The target, a putative enzyme from Exiguobacterium: MTVIQVKTAEQHQAVRMIRERVFVEEQGVPRNLEYDTHDETAIHLLVLDEQNRPVATGRTRPYDDQRMKVERVATLAATRGKGYGGELMRAMERVARREGRSILTLGAQVQAIPFYQGLGYNIMSDEFDDAGIPHRTMEKKI

The starting nanobody: QVQLQESGGGLVQPGGSLRLSCAASGTTSNSFFYGWYRQAPGKERELVASIIGEDFAIYAESVEGRFTISRDNVKNTLYLQMNSLKPEDTAMYYCRDSDTDSWGQGTQVTVSS

The two are predicted to dock like this:
Amino acid sequence: MTVIQVKTAEQHQAVRMIRERVFVEEQGVPRNLEYDTHDETAIHLLVLDEQNRPVATGRTRPYDDQRMKVERVATLAATRGKGYGGELMRAMERVARREGRSILTLGAQVQAIPFYQGLGYNIMSDEFDDAGIPHRTMEKKI
Amino acid sequence: QVQLQESGGGLVQPGGSLRLSCAASGTTSNSFFYGWYRQAPGKERELVASIIGEDFAIYAESVEGRFTISRDNVKNTLYLQMNSLKPEDTAMYYCRDSDTDSWGQGTQVTVSS
């Protein structure tokens, strides 16, 4: 598997396909809440499988002087459980270090908390609602 | 250096079909992101379809269900099958090898009654 930083319109189209399938179609997130102006400035990552098929994506952006925020982490349903989400998050950590940040922060859907804990992320908040789904803030010092 | 040449454009009535071809020549064995773009008069060039690797196709909403992108790796050729054509599909169509940022010269598609 390969993780790339998205640069071209074709690569962005693959990111959009994954986000449409996971957030809009599977999770029911309204399209006007899924896409926002951060899409224009964030660093987007795309995970390709061994056959170069797009399988997972996420974006990261500066949050403050010390933290990068990770958002829109999605893996296609048929490809879950194959380690693609873990490779994505390891690549996010490399990007954050390259960008001079020492902490990754994210809002985890509560069903995904064990996944992030397995990667060394710690819960930092009580539960809160986002787009009708319960979340908790999680962070990792990298 | 990669050279790309489109063909198969023309004049067609609404509801008709065309198949565009994009022949690639030159030296890139490692390209795996390809796209078809179009540019209508007075508009920005837009990505209408992409293919990743050998067979993973993604489409813009405006053409989904009507257009099909494909590759023949033996002939080193990219295709765009366009069905149920509408006047809004009238444009100059370009193929692109996104990995080398190489563009063809374009082929005109005109859909008119």

The site combined a helical stretch of the target, including Glu10, Gln13, Ala14 and Met17, with the strand residues Ile4, Leu46 and Leu48 and a loop from Gln51 to Pro54. The starting binder met Glu10 with hydrogen bonds from Tyr37 and Ser98 and a salt bridge from Arg96. Residues are numbered sequentially along each chain, without an antibody numbering scheme. All structures and binding effects described here were computed, not measured. Each mutant was made from, and compared with, the best design up to that point, called the working design.

F32R, in CDR1, was predicted to bind far better and became the working design. Arginine lay against the target's Leu48 and Asn52, as phenylalanine had, while binder Tyr37 gained contact with target Ala9. A flexible side chain may suit this partly polar spot better than a rigid ring, though the contacts hardly explain so large a gain.

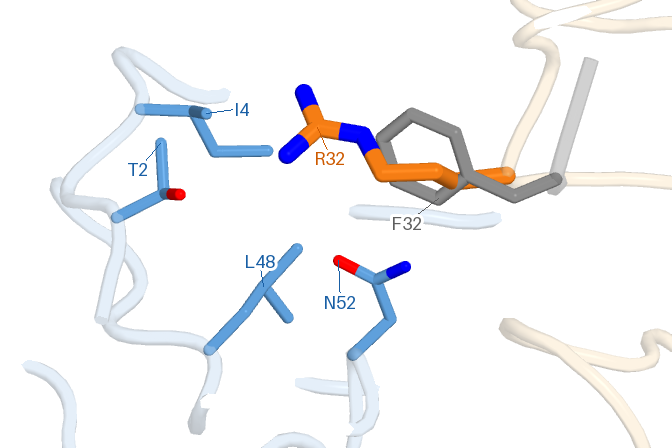
F32R near target Leu48 and Asn52, with the old side chain gray, the new one orange and target residues blue. Each close-up shows one of several predicted models, with close polar atoms joined by dashes; only those that persist from model to model count as bonds in the text.

S50Q, in CDR2, left predicted binding about the same and was not kept. Like serine, glutamine touched target Glu10 and hydrogen-bonded to Gln13. It added packing against Gln13 and a hydrogen bond to the Glu10 backbone, but binder Tyr37 and Leu47 lost contact with target Ala9, perhaps cancelling the benefit.

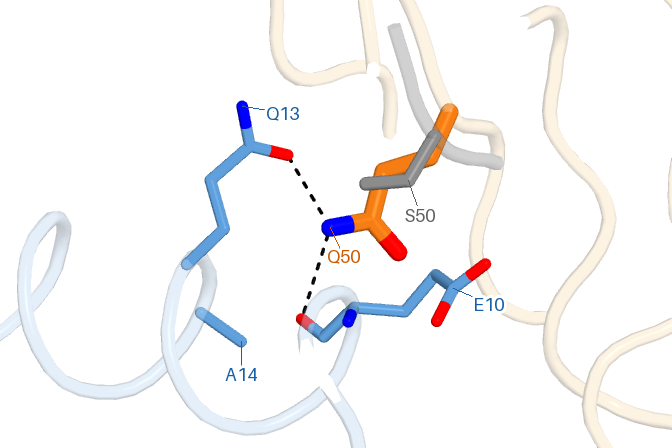
S50Q with target Glu10, Gln13 and Ala14.

The CDR2 mutant G53D was predicted to bind far worse. Glycine had only grazed the target's Gln51 and Asn52, and with aspartate the binder could not be placed reliably. The loop may need glycine's small size or its unusual backbone freedom.

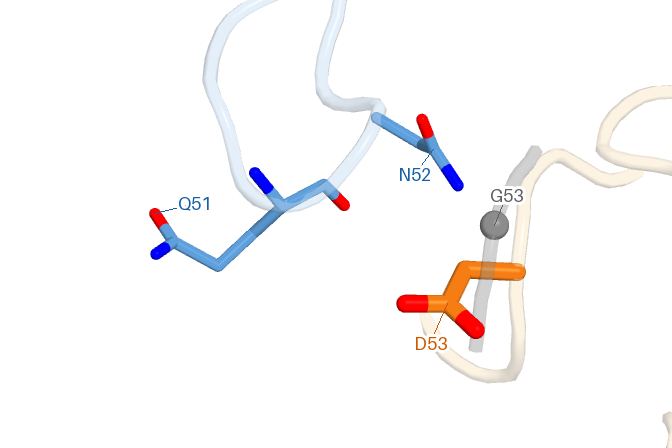
G53D beside target Gln51 and Asn52.

With S50R, predicted binding was much worse. Serine had sat against target Glu10 and Gln13, whereas arginine yielded no dependable model of the complex. A positive charge near glutamate looks attractive, but binder Arg96 already paired with Glu10, and a space that accepted glutamine may not hold a longer, charged side chain.

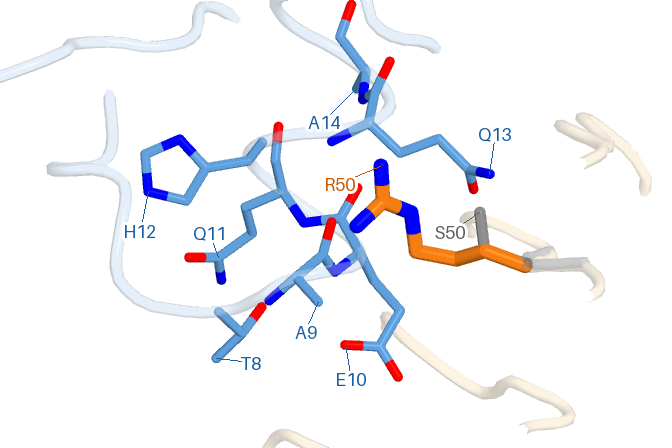
S50R laid onto the earlier design's pose, along target residues Thr8 to Ala14.

I58V, in CDR2, was predicted to bind far worse. Isoleucine had reached Gln13, Ala14 and Met17 on the target helix, and valine, a carbon shorter, lost Ala14. Binder Tyr37 also lost target Ala9, and binder Ser98 lost the hydrogen bonds it made in the working design to target Thr8 and Glu10. The smaller side chain may have altered how the binder sat along the helix.

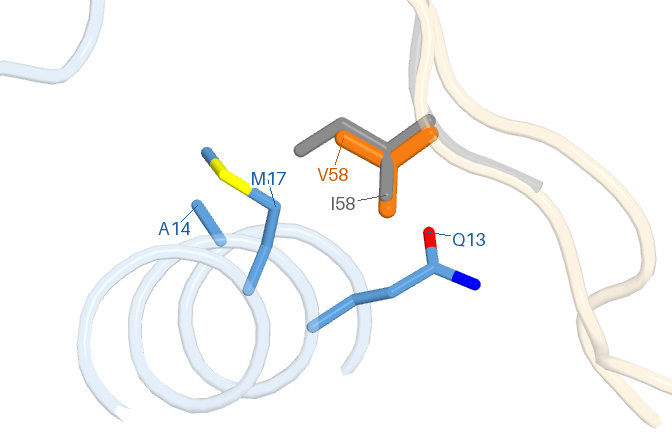
I58V with target Gln13, Ala14 and Met17.

The CDR3 mutant S98A was predicted to bind better, and the mutation joined F32R in the working design. Alanine gave up serine's hydrogen bonds to target Thr8 and Glu10 but rested against both, and binder Arg32 gained a hydrogen bond to target Thr2. A hydroxyl must shed water to enter an interface, and its bonds here may not have repaid that cost.

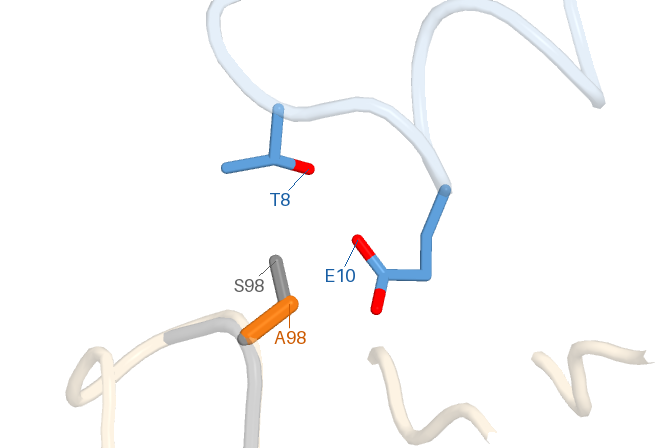
S98A beside target Thr8 and Glu10.

Y34F in CDR1 and I58L in CDR2 together made no appreciable difference to predicted binding, and neither was retained. Position 34 only brushed target Glu10, with or without its hydroxyl. Leucine preserved isoleucine's contacts with target Gln13, Ala14 and Met17.

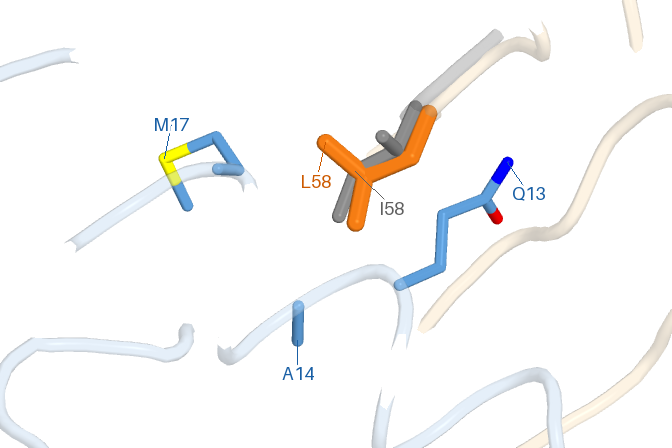
I58L with target Gln13, Ala14 and Met17.

F56R, in CDR2, made predicted binding far worse. Phenylalanine had nestled against the target's Met17, Arg53 and Pro54, and the mutant had no trustworthy bound arrangement. Methionine and proline offer a greasy surface that probably suits a ring, while a positive charge might also be repelled by Arg53.

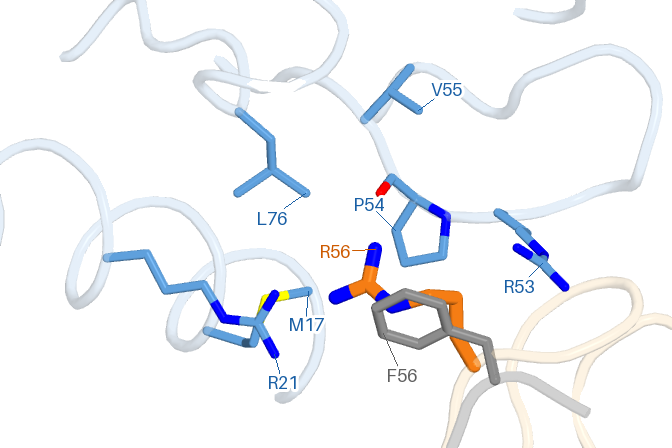
F56R laid onto the earlier design's pose, near target Met17, Arg21, Arg53 and Pro54.

The CDR2 mutant Y59I was predicted to bind about as well as the working design, which stayed unchanged. Tyrosine and isoleucine each made only glancing contact with target Gln13, consistent with a position at the interface's edge.

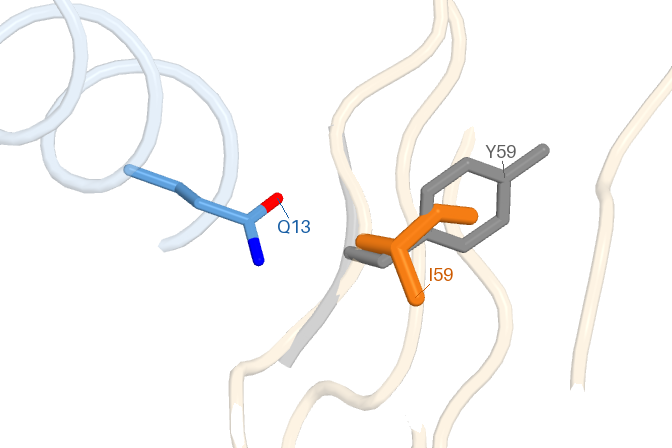
Y59I beside target Gln13.

I58L alone was predicted to be essentially neutral and was not adopted. Leucine again covered target Gln13, Ala14 and Met17. Set beside the valine result, this suggests that having enough bulk to reach Ala14 mattered more than where the side chain branched.

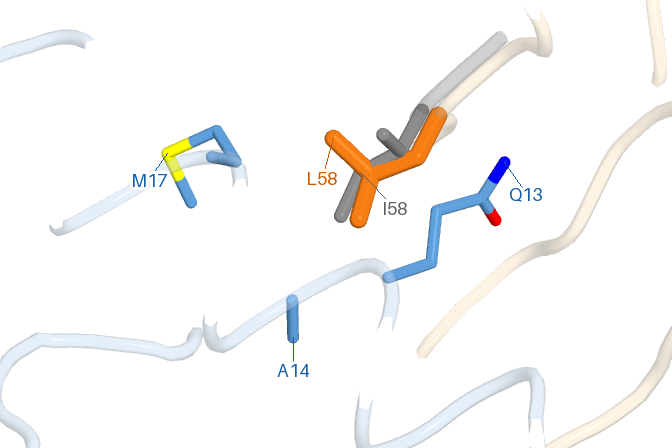
I58L near target Gln13, Ala14 and Met17.

G53P was predicted to bind much worse. Glycine's faint contact with target Gln51 and Asn52 gave way to a complex too uncertain to interpret. Proline and aspartate differ greatly, yet both add bulk and restrict the backbone, so losing glycine itself was the likely problem.

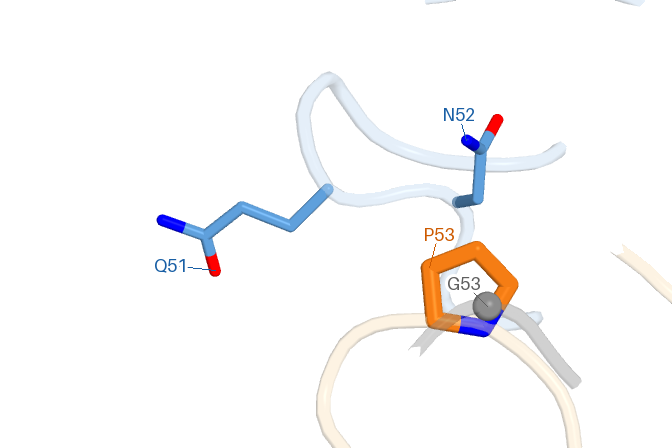
G53P laid onto the earlier design's pose, beside target Gln51 and Asn52.

For F33N, in CDR1, the prediction was far worse binding. Phenylalanine had spanned the target's strand residues Ile4, Leu46 and Leu48 and its helix residues Glu10 and Gln11. No convincing placement emerged with asparagine, which is presumably too small and polar to fill that largely hydrophobic space.

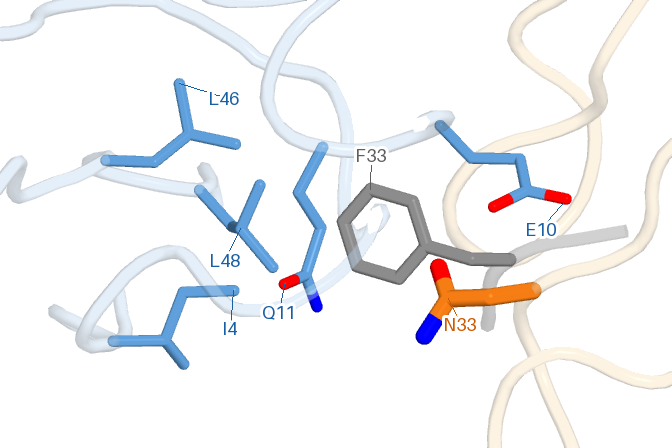
F33N among target Ile4, Glu10, Gln11, Leu46 and Leu48.

D99S, in CDR3, was predicted to bind worse. Aspartate had only skimmed target Gln11, and serine made no lasting contact with the target, although binder Arg32 gained a hydrogen bond to target Asn52. These contacts do not explain the decline.

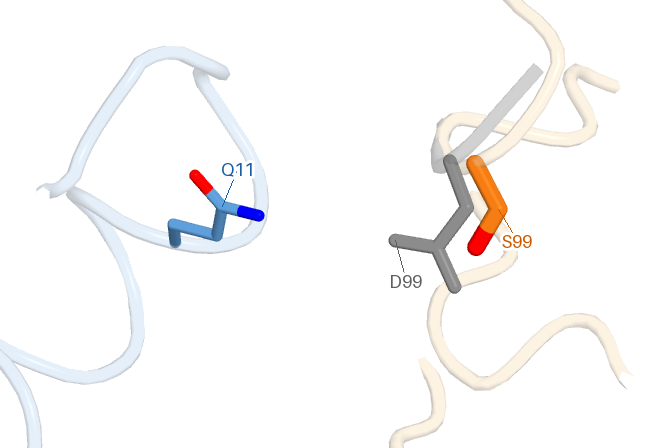
D99S near target Gln11.

F56L brought a large drop in predicted binding. Leucine kept phenylalanine's contact with target Pro54 but lost Met17 and Arg53. The salt bridge from binder Asp55 to target Arg53 also went, as did the hydrogen bond from binder Arg32 to target Thr2, while binder Arg96 gained contact with target Thr8. Together with F56R, this suggests that the position needed a broad ring, and that hydrophobicity alone was not enough.

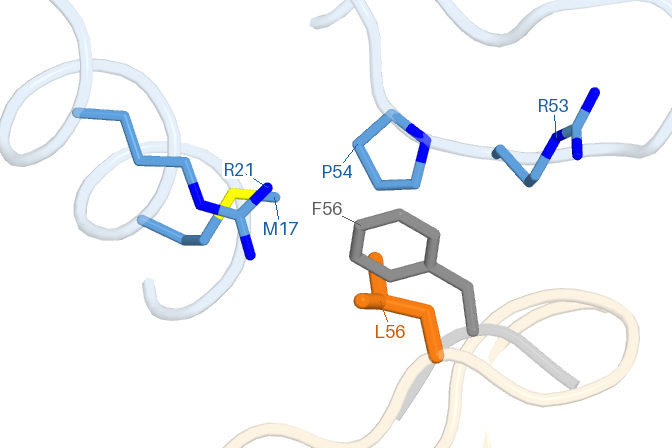
F56L with target Met17, Arg21, Arg53 and Pro54.

A mutant combining R32I in CDR1 with I52V in CDR2 was predicted to bind better and became the working design. Ile32 stayed against target Leu48 and Asn52 but lacked arginine's hydrogen bond to Thr2, while Val52 kept isoleucine's contact with target Pro54. The contacts offer no clear reason for the gain, and neither mutation can be credited alone. A positive charge at position 32 was evidently dispensable in this combination.

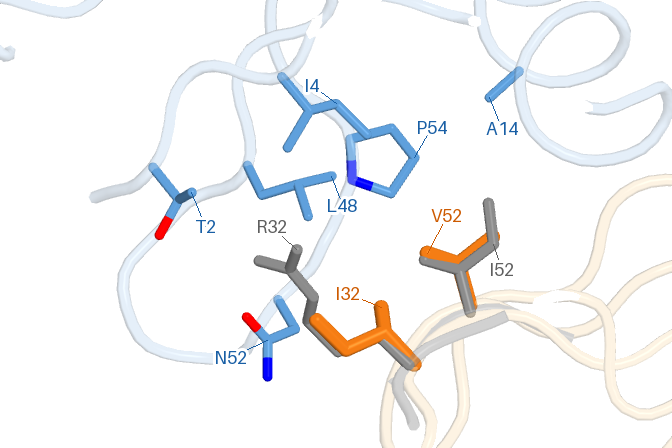
R32I and I52V with target Thr2, Leu48, Asn52 and Pro54.

Y59F was predicted to bind worse and was not kept. Either ring made only marginal contact with target Gln13, but the mutant lost a backbone hydrogen bond between binder Ser50 and that residue. Isoleucine, which also lacks a hydroxyl, had been tolerated in an earlier design, so the effect may have been indirect or dependent on the surrounding sequence.

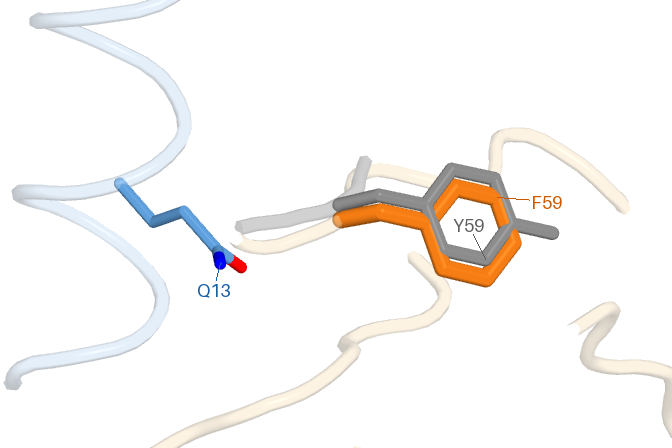
Y59F beside target Gln13.

The best design overall carried F32I, I52V and S98A relative to the start. It was predicted to bind far better than the starting nanobody, and its interface was modelled with confidence.

Its sequence: QVQLQESGGGLVQPGGSLRLSCAASGTTSNSIFYGWYRQAPGKERELVASIVGEDFAIYAESVEGRFTISRDNVKNTLYLQMNSLKPEDTAMYYCRDADTDSWGQGTQVTVSS

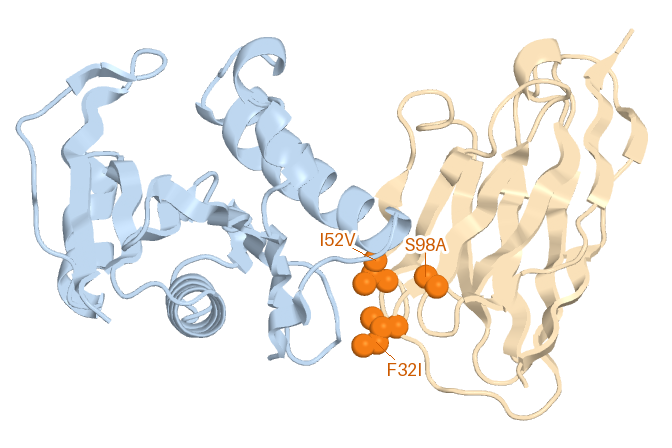
The whole final complex, with the target pale blue, the binder pale orange and the side chains that differ from the start as orange spheres.

The predictions favored a binder with phenylalanine at 33, between the target's strands and helix, and phenylalanine at 56, against target Met17, Arg53 and Pro54. They also favored isoleucine or leucine at 58 to reach target Ala14, glycine at 53, and serine or glutamine at 50. Alanine was preferred to serine at 98, and aspartate to serine at 99. Arginine outdid phenylalanine at 32, and isoleucine there did better still when paired with valine at 52. Binder Tyr37 and Arg96 held target Glu10, and binder Asp55 paired with target Arg53, though none was tested by mutation. The changes to avoid, by these predictions, were trading the ring at 33 or 56 for a smaller or charged side chain, shortening 58, replacing Gly53, and placing arginine at 50 or phenylalanine at 59.